# Substitutions in a minibinder against the toxin RelE

The target was the addiction module toxin RelE from *Corynebacterium*.

Target sequence: MDVWWLTAVLDEFRRLPQGAQQRLGYQLSKVQQGEDPDDWKPMKAIGDGCREIRIHFDDGIARSLYVYLGKDPRYVVPLAAFVKKTGKTPSGIVKTAGRRLAQVKQQMEEYR

Starting binder sequence: SEQDAIGGVFIYVSILHYELLAKKKGGDKRPDDDIVNVSPEMTKKFVEAYKEANGDQELLKELLLEVIKEFN

Here is the predicted structure of the unmutated complex.
Amino acid sequence: MDVWWLTAVLDEFRRLPQGAQQRLGYQLSKVQQGEDPDDWKPMKAIGDGCREIRIHFDDGIARSLYVYLGKDPRYVVPLAAFVKKTGKTPSGIVKTAGRRLAQVKQQMEEYR
Amino acid sequence: SEQDAIGGVFIYVSILHYELLAKKKGGDKRPDDDIVNVSPEMTKKFVEAYKEANGDQELLKELLLEVIKEFN
Repeated sequence: MDVWWLTAVLDEFRRLPQGAQQRLGYQLSKVQQGEDPDDWKPMKAIGDGCREIRIHFDDGIARSLYVYLGKDPRYVVPLAAFVKKTGKTPSGIVKTAGRRLAQVKQQMEEYR
Repeated sequence: SEQDAIGGVFIYVSILHYELLAKKKGGDKRPDDDIVNVSPEMTKKFVEAYKEANGDQELLKELLLEVIKEFN
């Protein structure tokens, strides 16, 4: 599968601690090969085929949101990445991921 | 670990690819060209580059830039 990076999402990955980048990057490479992440859950609030990857690294817990798009599917599209703070997953991250999903779907139709 | 190294290279190549595309935008790129694509073939090539570099970070960067050029 092709991994499509929105520049805003790639900026989020760039700002992660190196250990989180390494762990999430490896999970995305597995997903590209058609494997499931080691630890994930569905995120239906964002959309069908959306998942949350969970990783541990030396300094905490990080997560990434992504979606499968296209036939069989053809694309893996990261939608967000963040370090989990004590407490709640912010609703703002879910809202932003939904907006990015709509953006990618529109661009995918334009590039048919 | 090797998994951590592969994961790190995956992110590093993606960032480097984005930075090279951003430098080109001064005249020829439209805003809707801002998606950075990493194909399975590209991933195979950067894993091979990681193994060839064998811990030499300067060589790794040079090899990864060559991979990016091959796919653009």

All structures and binding effects described here were predicted by computer rather than measured.

## 1. Arg30 to Leu

Changing binder Arg30 to Leu increased predicted affinity. The loop arginine had no steady partner, whereas leucine rested against target Thr7. Nearby, binder Asp32 gained backbone hydrogen bonds with target Thr7 and Ala8 and packing against Ala8, suggesting that a small hydrophobic contact helped seat the loop. This variant became the template, the design on which further substitutions were made and judged.

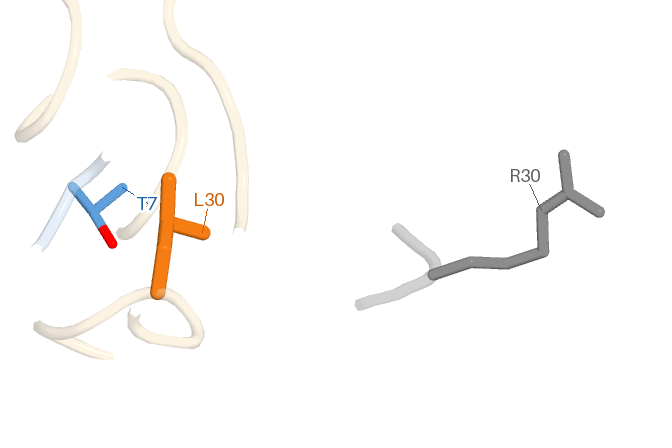
Binder Arg30 to Leu beside target Thr7, with the old binder laid onto the new pose, the old side chain gray, the new one orange and the target residue blue. Each close-up shows one of several predicted models, with close polar atoms joined by dashes; the text counts only contacts that most of the models share.

## 2. Leu20 to Tyr and Gly27 to Ile

The variant combining Leu20 to Tyr and Gly27 to Ile was predicted to bind better. Neither binder position, in the first helix and a loop respectively, touched the target steadily before or after. The contacts therefore did not explain the gain, and neither substitution could be credited alone. Both entered the template.

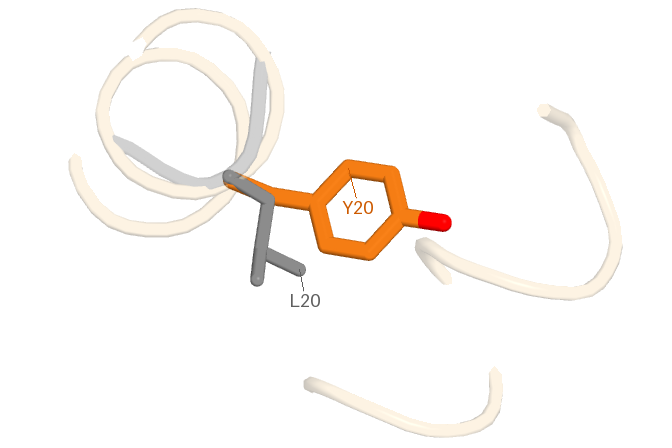
Binder Leu20 to Tyr, with no target residue near enough to draw.

## 3. Asp4 to Thr and Ile11 to Gln

With Asp4 to Thr and Ile11 to Gln in the binder's first helix, computed binding went down sharply. Threonine lost the aspartate's packing against target Gln22 and Arg23 and its salt bridge to Arg23. Ile11 had nestled among target Trp5, Phe13, Gln21 and Gly25, but glutamine lay against Gln18, Gln21 and Gln22, hydrogen bonding to the last.

Binder Phe10 also left target Val3 and Trp5, and binder Ser14 lost its hydrogen bond to Trp5. A polar amide probably suited the aromatic patch poorly, although the missing salt bridge may also have mattered. The template was kept.

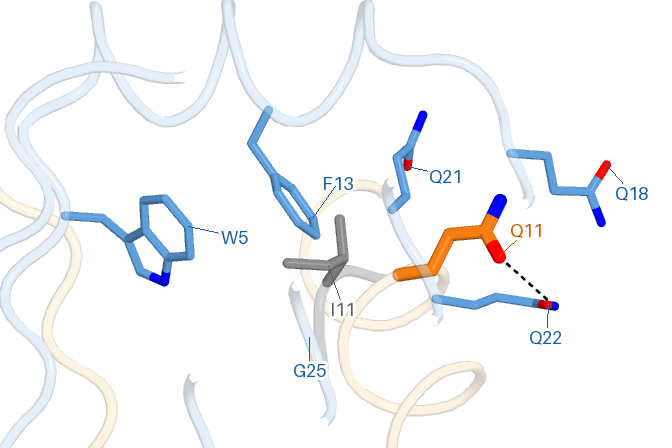
Binder Ile11 to Gln among target Trp5, Phe13, Gln18, Gln21, Gln22 and Gly25.

## 4. Gln3 to Met and Tyr18 to His

Gln3 to Met and Tyr18 to His, both in the binder's first helix, were predicted to be tolerated. Methionine leaned on target Tyr26 as glutamine had. Histidine kept the tyrosine's contacts with target Thr7 and Leu10 and added hydrogen bonds to Thr7 and the Trp5 backbone. These brought no net gain, perhaps because they merely replaced bonds to water, and the pair was not adopted.

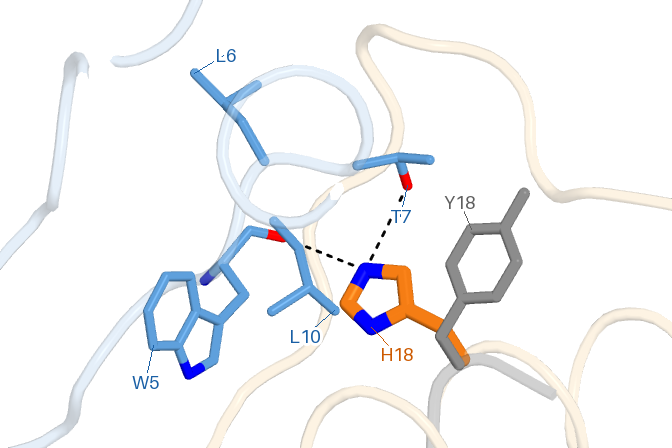
Binder Tyr18 to His near target Trp5, Leu6, Thr7 and Leu10.

## 5. Thr43 to Ser

Thr43 to Ser, in the binder's second helix, left predicted affinity about the same. Both residues carry a hydroxyl, and both hydrogen bonded to target Gln32, so the threonine's methyl group appeared dispensable. The template retained Thr43.

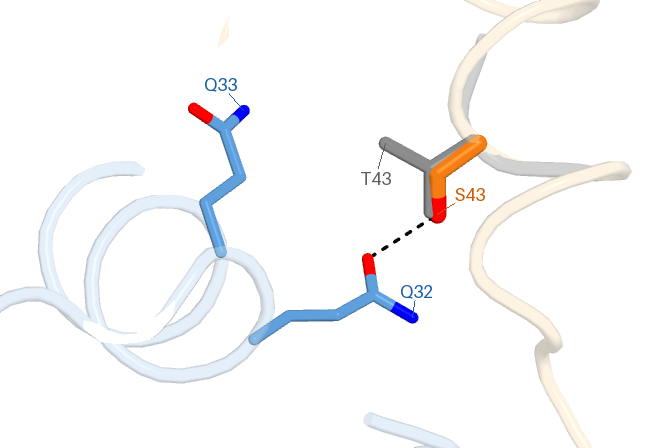
Binder Thr43 to Ser with target Gln32 and Gln33.

## 6. Val38 to Trp

Val38 to Trp, in the binder's strand, was predicted to be severely damaging. Tryptophan preserved the backbone hydrogen bonds to target Val3 and Gln32 and pressed against Val3 and Trp5. Farther away, however, binder Asp32 lost its backbone pairing with target Thr7. The bulky ring may have shifted how the strand and adjoining loop sat, despite its added contacts. Valine stayed.

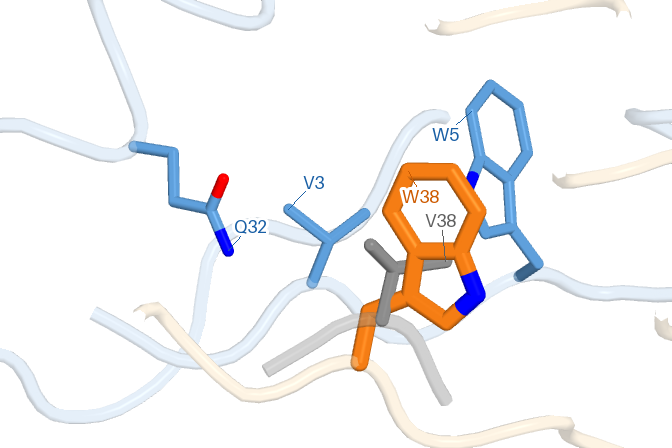
Binder Val38 to Trp beside target Val3, Trp5 and Gln32.

## 7. Gln3 to Glu

Computed binding hardly moved with binder Gln3 to Glu. The similarly shaped glutamate still lay against target Tyr26. Since methionine had done so too, this contact seemed to depend on the side chain's carbon stem more than its tip. The template was unchanged.

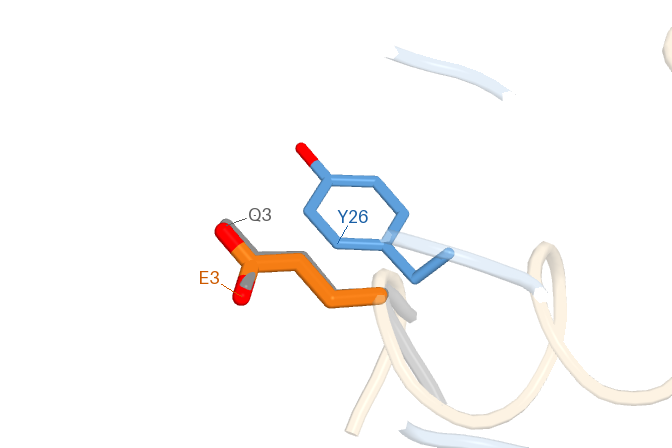
Binder Gln3 to Glu next to target Tyr26.

## 8. Asp32 to Asn

The binder loop substitution Asp32 to Asn was predicted to be neutral. It removed a negative charge close to target Asp11 and kept a hydrogen bond to Thr7, but gave up the backbone-to-backbone pairing with Thr7 and Ala8 and the packing against Ala8. Reduced repulsion may have offset those losses. Asp32 remained in the template.

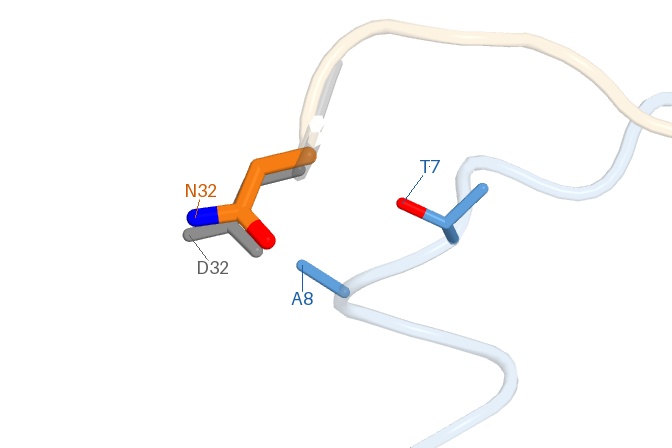
Binder Asp32 to Asn alongside target Thr7 and Ala8.

## 9. Asp33 to Gln

With Asp33 to Gln in the same loop, the binder was predicted to bind about equally well. Contact with target Gln103 disappeared, while the backbone hydrogen bond to target Gln107 survived. The aspartate side chain apparently contributed little, and the substitution was not carried forward.

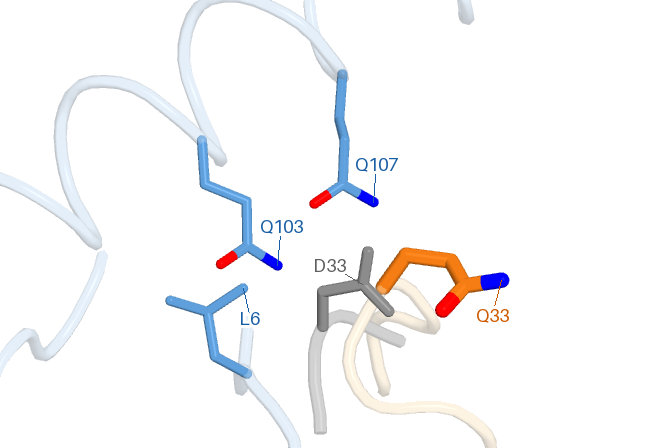
Binder Asp33 to Gln near target Leu6, Gln103 and Gln107.

## 10. Val13 to Gly, Ile15 to Leu and Tyr18 to Ser

Together, Val13 to Gly, Ile15 to Leu and Tyr18 to Ser in the binder's first helix were predicted to be advantageous. Position 13 had no lasting target contact either way. Leucine kept the isoleucine's contacts with target Leu10 and Arg14, while serine only grazed Thr7 and Leu10, where tyrosine had packed.

Elsewhere, binder Phe10 moved from target Ser29 to Gly25, binder Val36 reached target Leu10, and binder Asn37 hydrogen bonded to target Asp2. Binder Asp4 and Ser14 lost packing against target Arg23 and Leu10, respectively. Smaller side chains may have let the helix and strand settle differently, but no substitution was tested alone. All three joined the template.

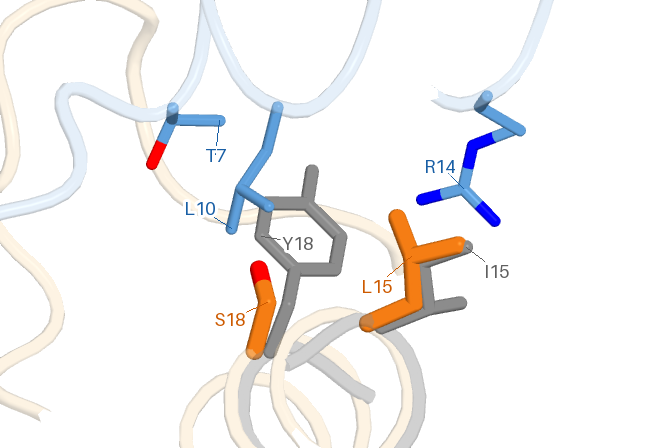
Binder Ile15 to Leu and Tyr18 to Ser with target Thr7, Leu10 and Arg14.

## 11. Lys29 to Leu

Binder Lys29 to Leu made little difference to predicted affinity. The loop lost its salt bridge to target Asp11, and leucine found no steady partner. Ion pairs on loops often add little because water competes for the charges, which may have applied here. The template kept its lysine.

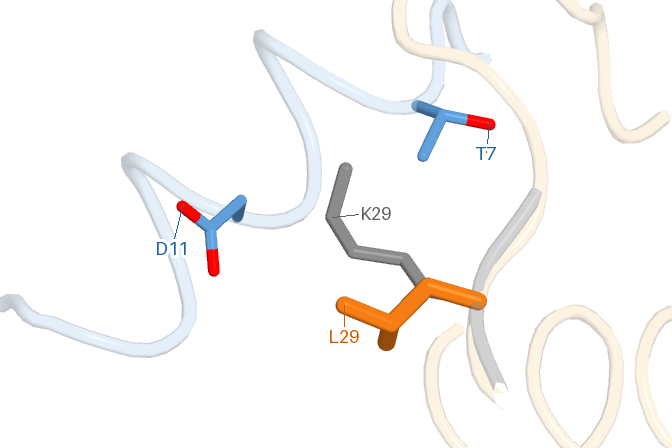
Binder Lys29 to Leu near target Thr7 and Asp11.

## 12. Glu19 to Lys, Ile35 to Glu and Pro40 to Gln

The combination of Glu19 to Lys, Ile35 to Glu and Pro40 to Gln was predicted to be tolerated. Charge reversal in the binder's first helix removed the salt bridge to target Arg14. On the strand, Glu35 still touched target Trp4 but no longer Gln107. In the second helix, Gln40 traded packing against target Met1 and Asp2 for a hydrogen bond to the Met1 backbone and contact with target Gln33. Binder Asn37 also let go of Asp2. These effects were perhaps small or offsetting, and the template stood.

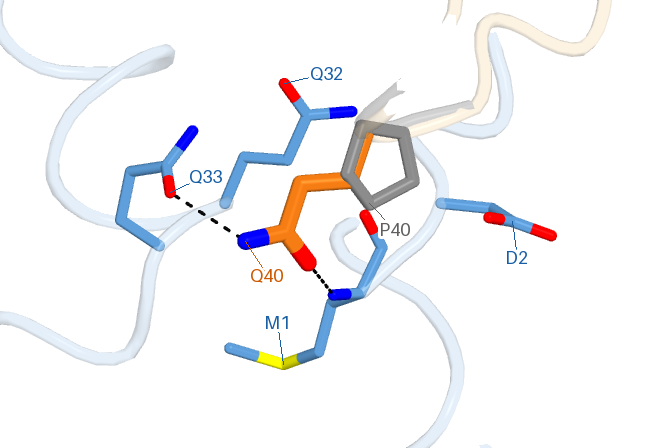
Binder Pro40 to Gln among target Met1, Asp2, Gln32 and Gln33.

## 13. Gly7 to Asn, Ile11 to Ala and Ile35 to Tyr

A binder carrying Gly7 to Asn, Ile11 to Ala and Ile35 to Tyr was predicted to bind far worse. Gly7, in the first helix, had just skimmed target Gln21, Gln22, Gly25 and Tyr26, whereas asparagine pressed against Tyr26. Ala11 reached only target Phe13, losing Trp5, Gln21 and Gly25. Tyr35 kept target Trp4 and exchanged Gln107 for Tyr111.

Binder Asp4 also lost its salt bridge to target Arg23, and binder Phe10 left target Trp5. As in variant 3, replacing Ile11 accompanied a large drop, pointing to a hydrophobic anchor, although crowding at position 7 could have contributed. None was retained.

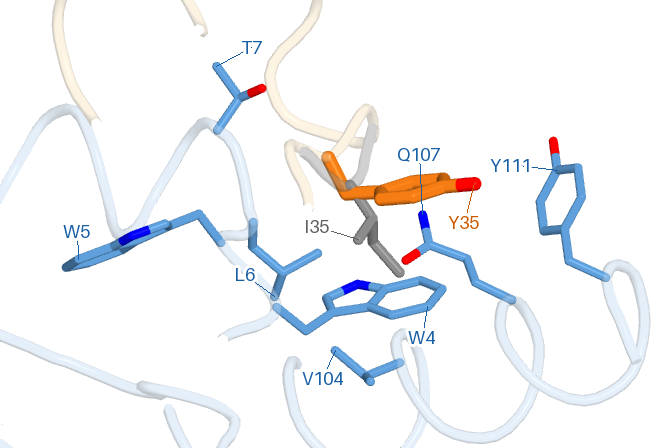
Binder Ile35 to Tyr with target residues including Trp4, Gln107 and Tyr111.

## 14. Gly7 to His and Asn37 to Leu

After binder Gly7 to His and Asn37 to Leu, predicted affinity decreased. Histidine met target Tyr26, while binder Ile6 lost that contact. On the strand, leucine stayed against target Trp4 but could not replace the asparagine's hydrogen bond to Asp2. Since that bond had vanished without net cost in variant 12, bulk at position 7 seemed the likelier cause, though it was not isolated. The pair was set aside.

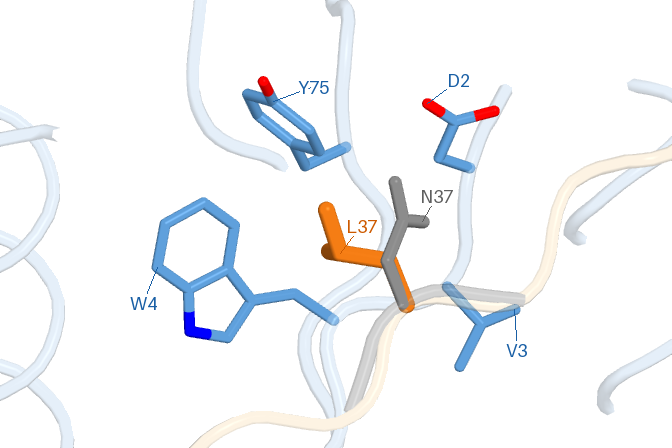
Binder Asn37 to Leu near target Asp2, Val3, Trp4 and Tyr75.

## 15. Leu15 to Phe and Lys29 to Ala

Binder Leu15 to Phe with Lys29 to Ala left computed binding roughly level. On the helix, phenylalanine retained contact with target Arg14 but lost Leu10. In the loop, alanine removed the salt bridge to target Asp11, which again appeared dispensable. Neither entered the template.

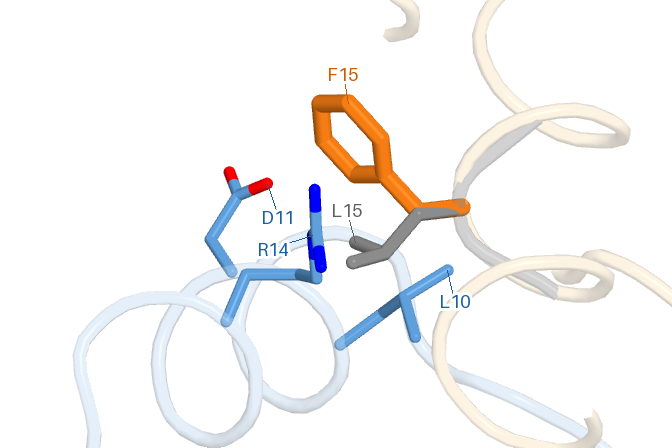
Binder Leu15 to Phe beside target Leu10, Asp11 and Arg14.

## 16. Gln3 to Glu and Asp28 to Glu

Binder Gln3 to Glu and Asp28 to Glu were predicted to be neutral together. Glu3 rested on target Tyr26, as in variant 7, and loop position 28 had no steady target partner with either acid. The template stayed as it was.

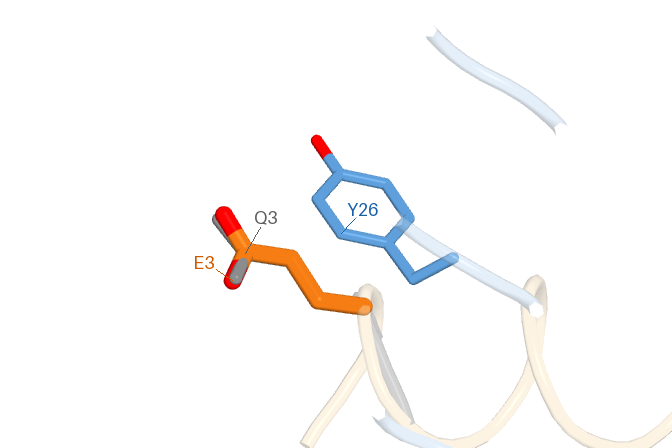
Binder Gln3 to Glu against target Tyr26.

## What the predictions favored

Variant 10 was the best overall, with a confidently modelled interface and far better predicted binding than the start. It carried Val13 to Gly, Ile15 to Leu, Tyr18 to Ser, Leu20 to Tyr, Gly27 to Ile and Arg30 to Leu.

Final binder sequence: SEQDAIGGVFIYGSLLHSEYLAKKKGIDKLPDDDIVNVSPEMTKKFVEAYKEANGDQELLKELLLEVIKEFN

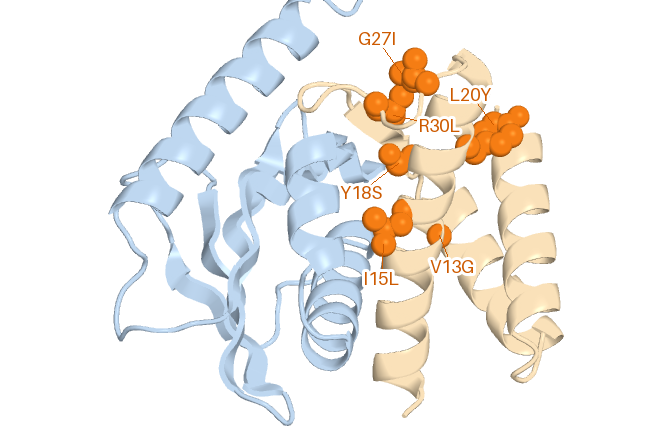
The whole final complex, with the target pale blue, the binder pale orange and side chains differing from the start as orange spheres.

The predictions favored a binder helix presenting hydrophobic Phe10 and Ile11 to the target patch around Val3, Trp5, Phe13 and Gly25. Alongside them sat a tiny Gly7, a Ser14 hydroxyl for target Trp5, an acidic Asp4 for target Arg23 and an aliphatic Leu15 for target Leu10 and Arg14. They also favored a strand pairing binder Val36 and Val38 with the backbone of target Trp5 and Val3, and a hydrophobic binder Leu30 against target Thr7.

Binder positions 3, 18, 29, 32, 33 and 43 accepted alternatives with no evident predicted cost. The clearest thing to avoid was a bulky ring at binder position 38. Combined substitutions also argued against enlarging Gly7, making Ile11 small or polar, and possibly removing the charge of Asp4.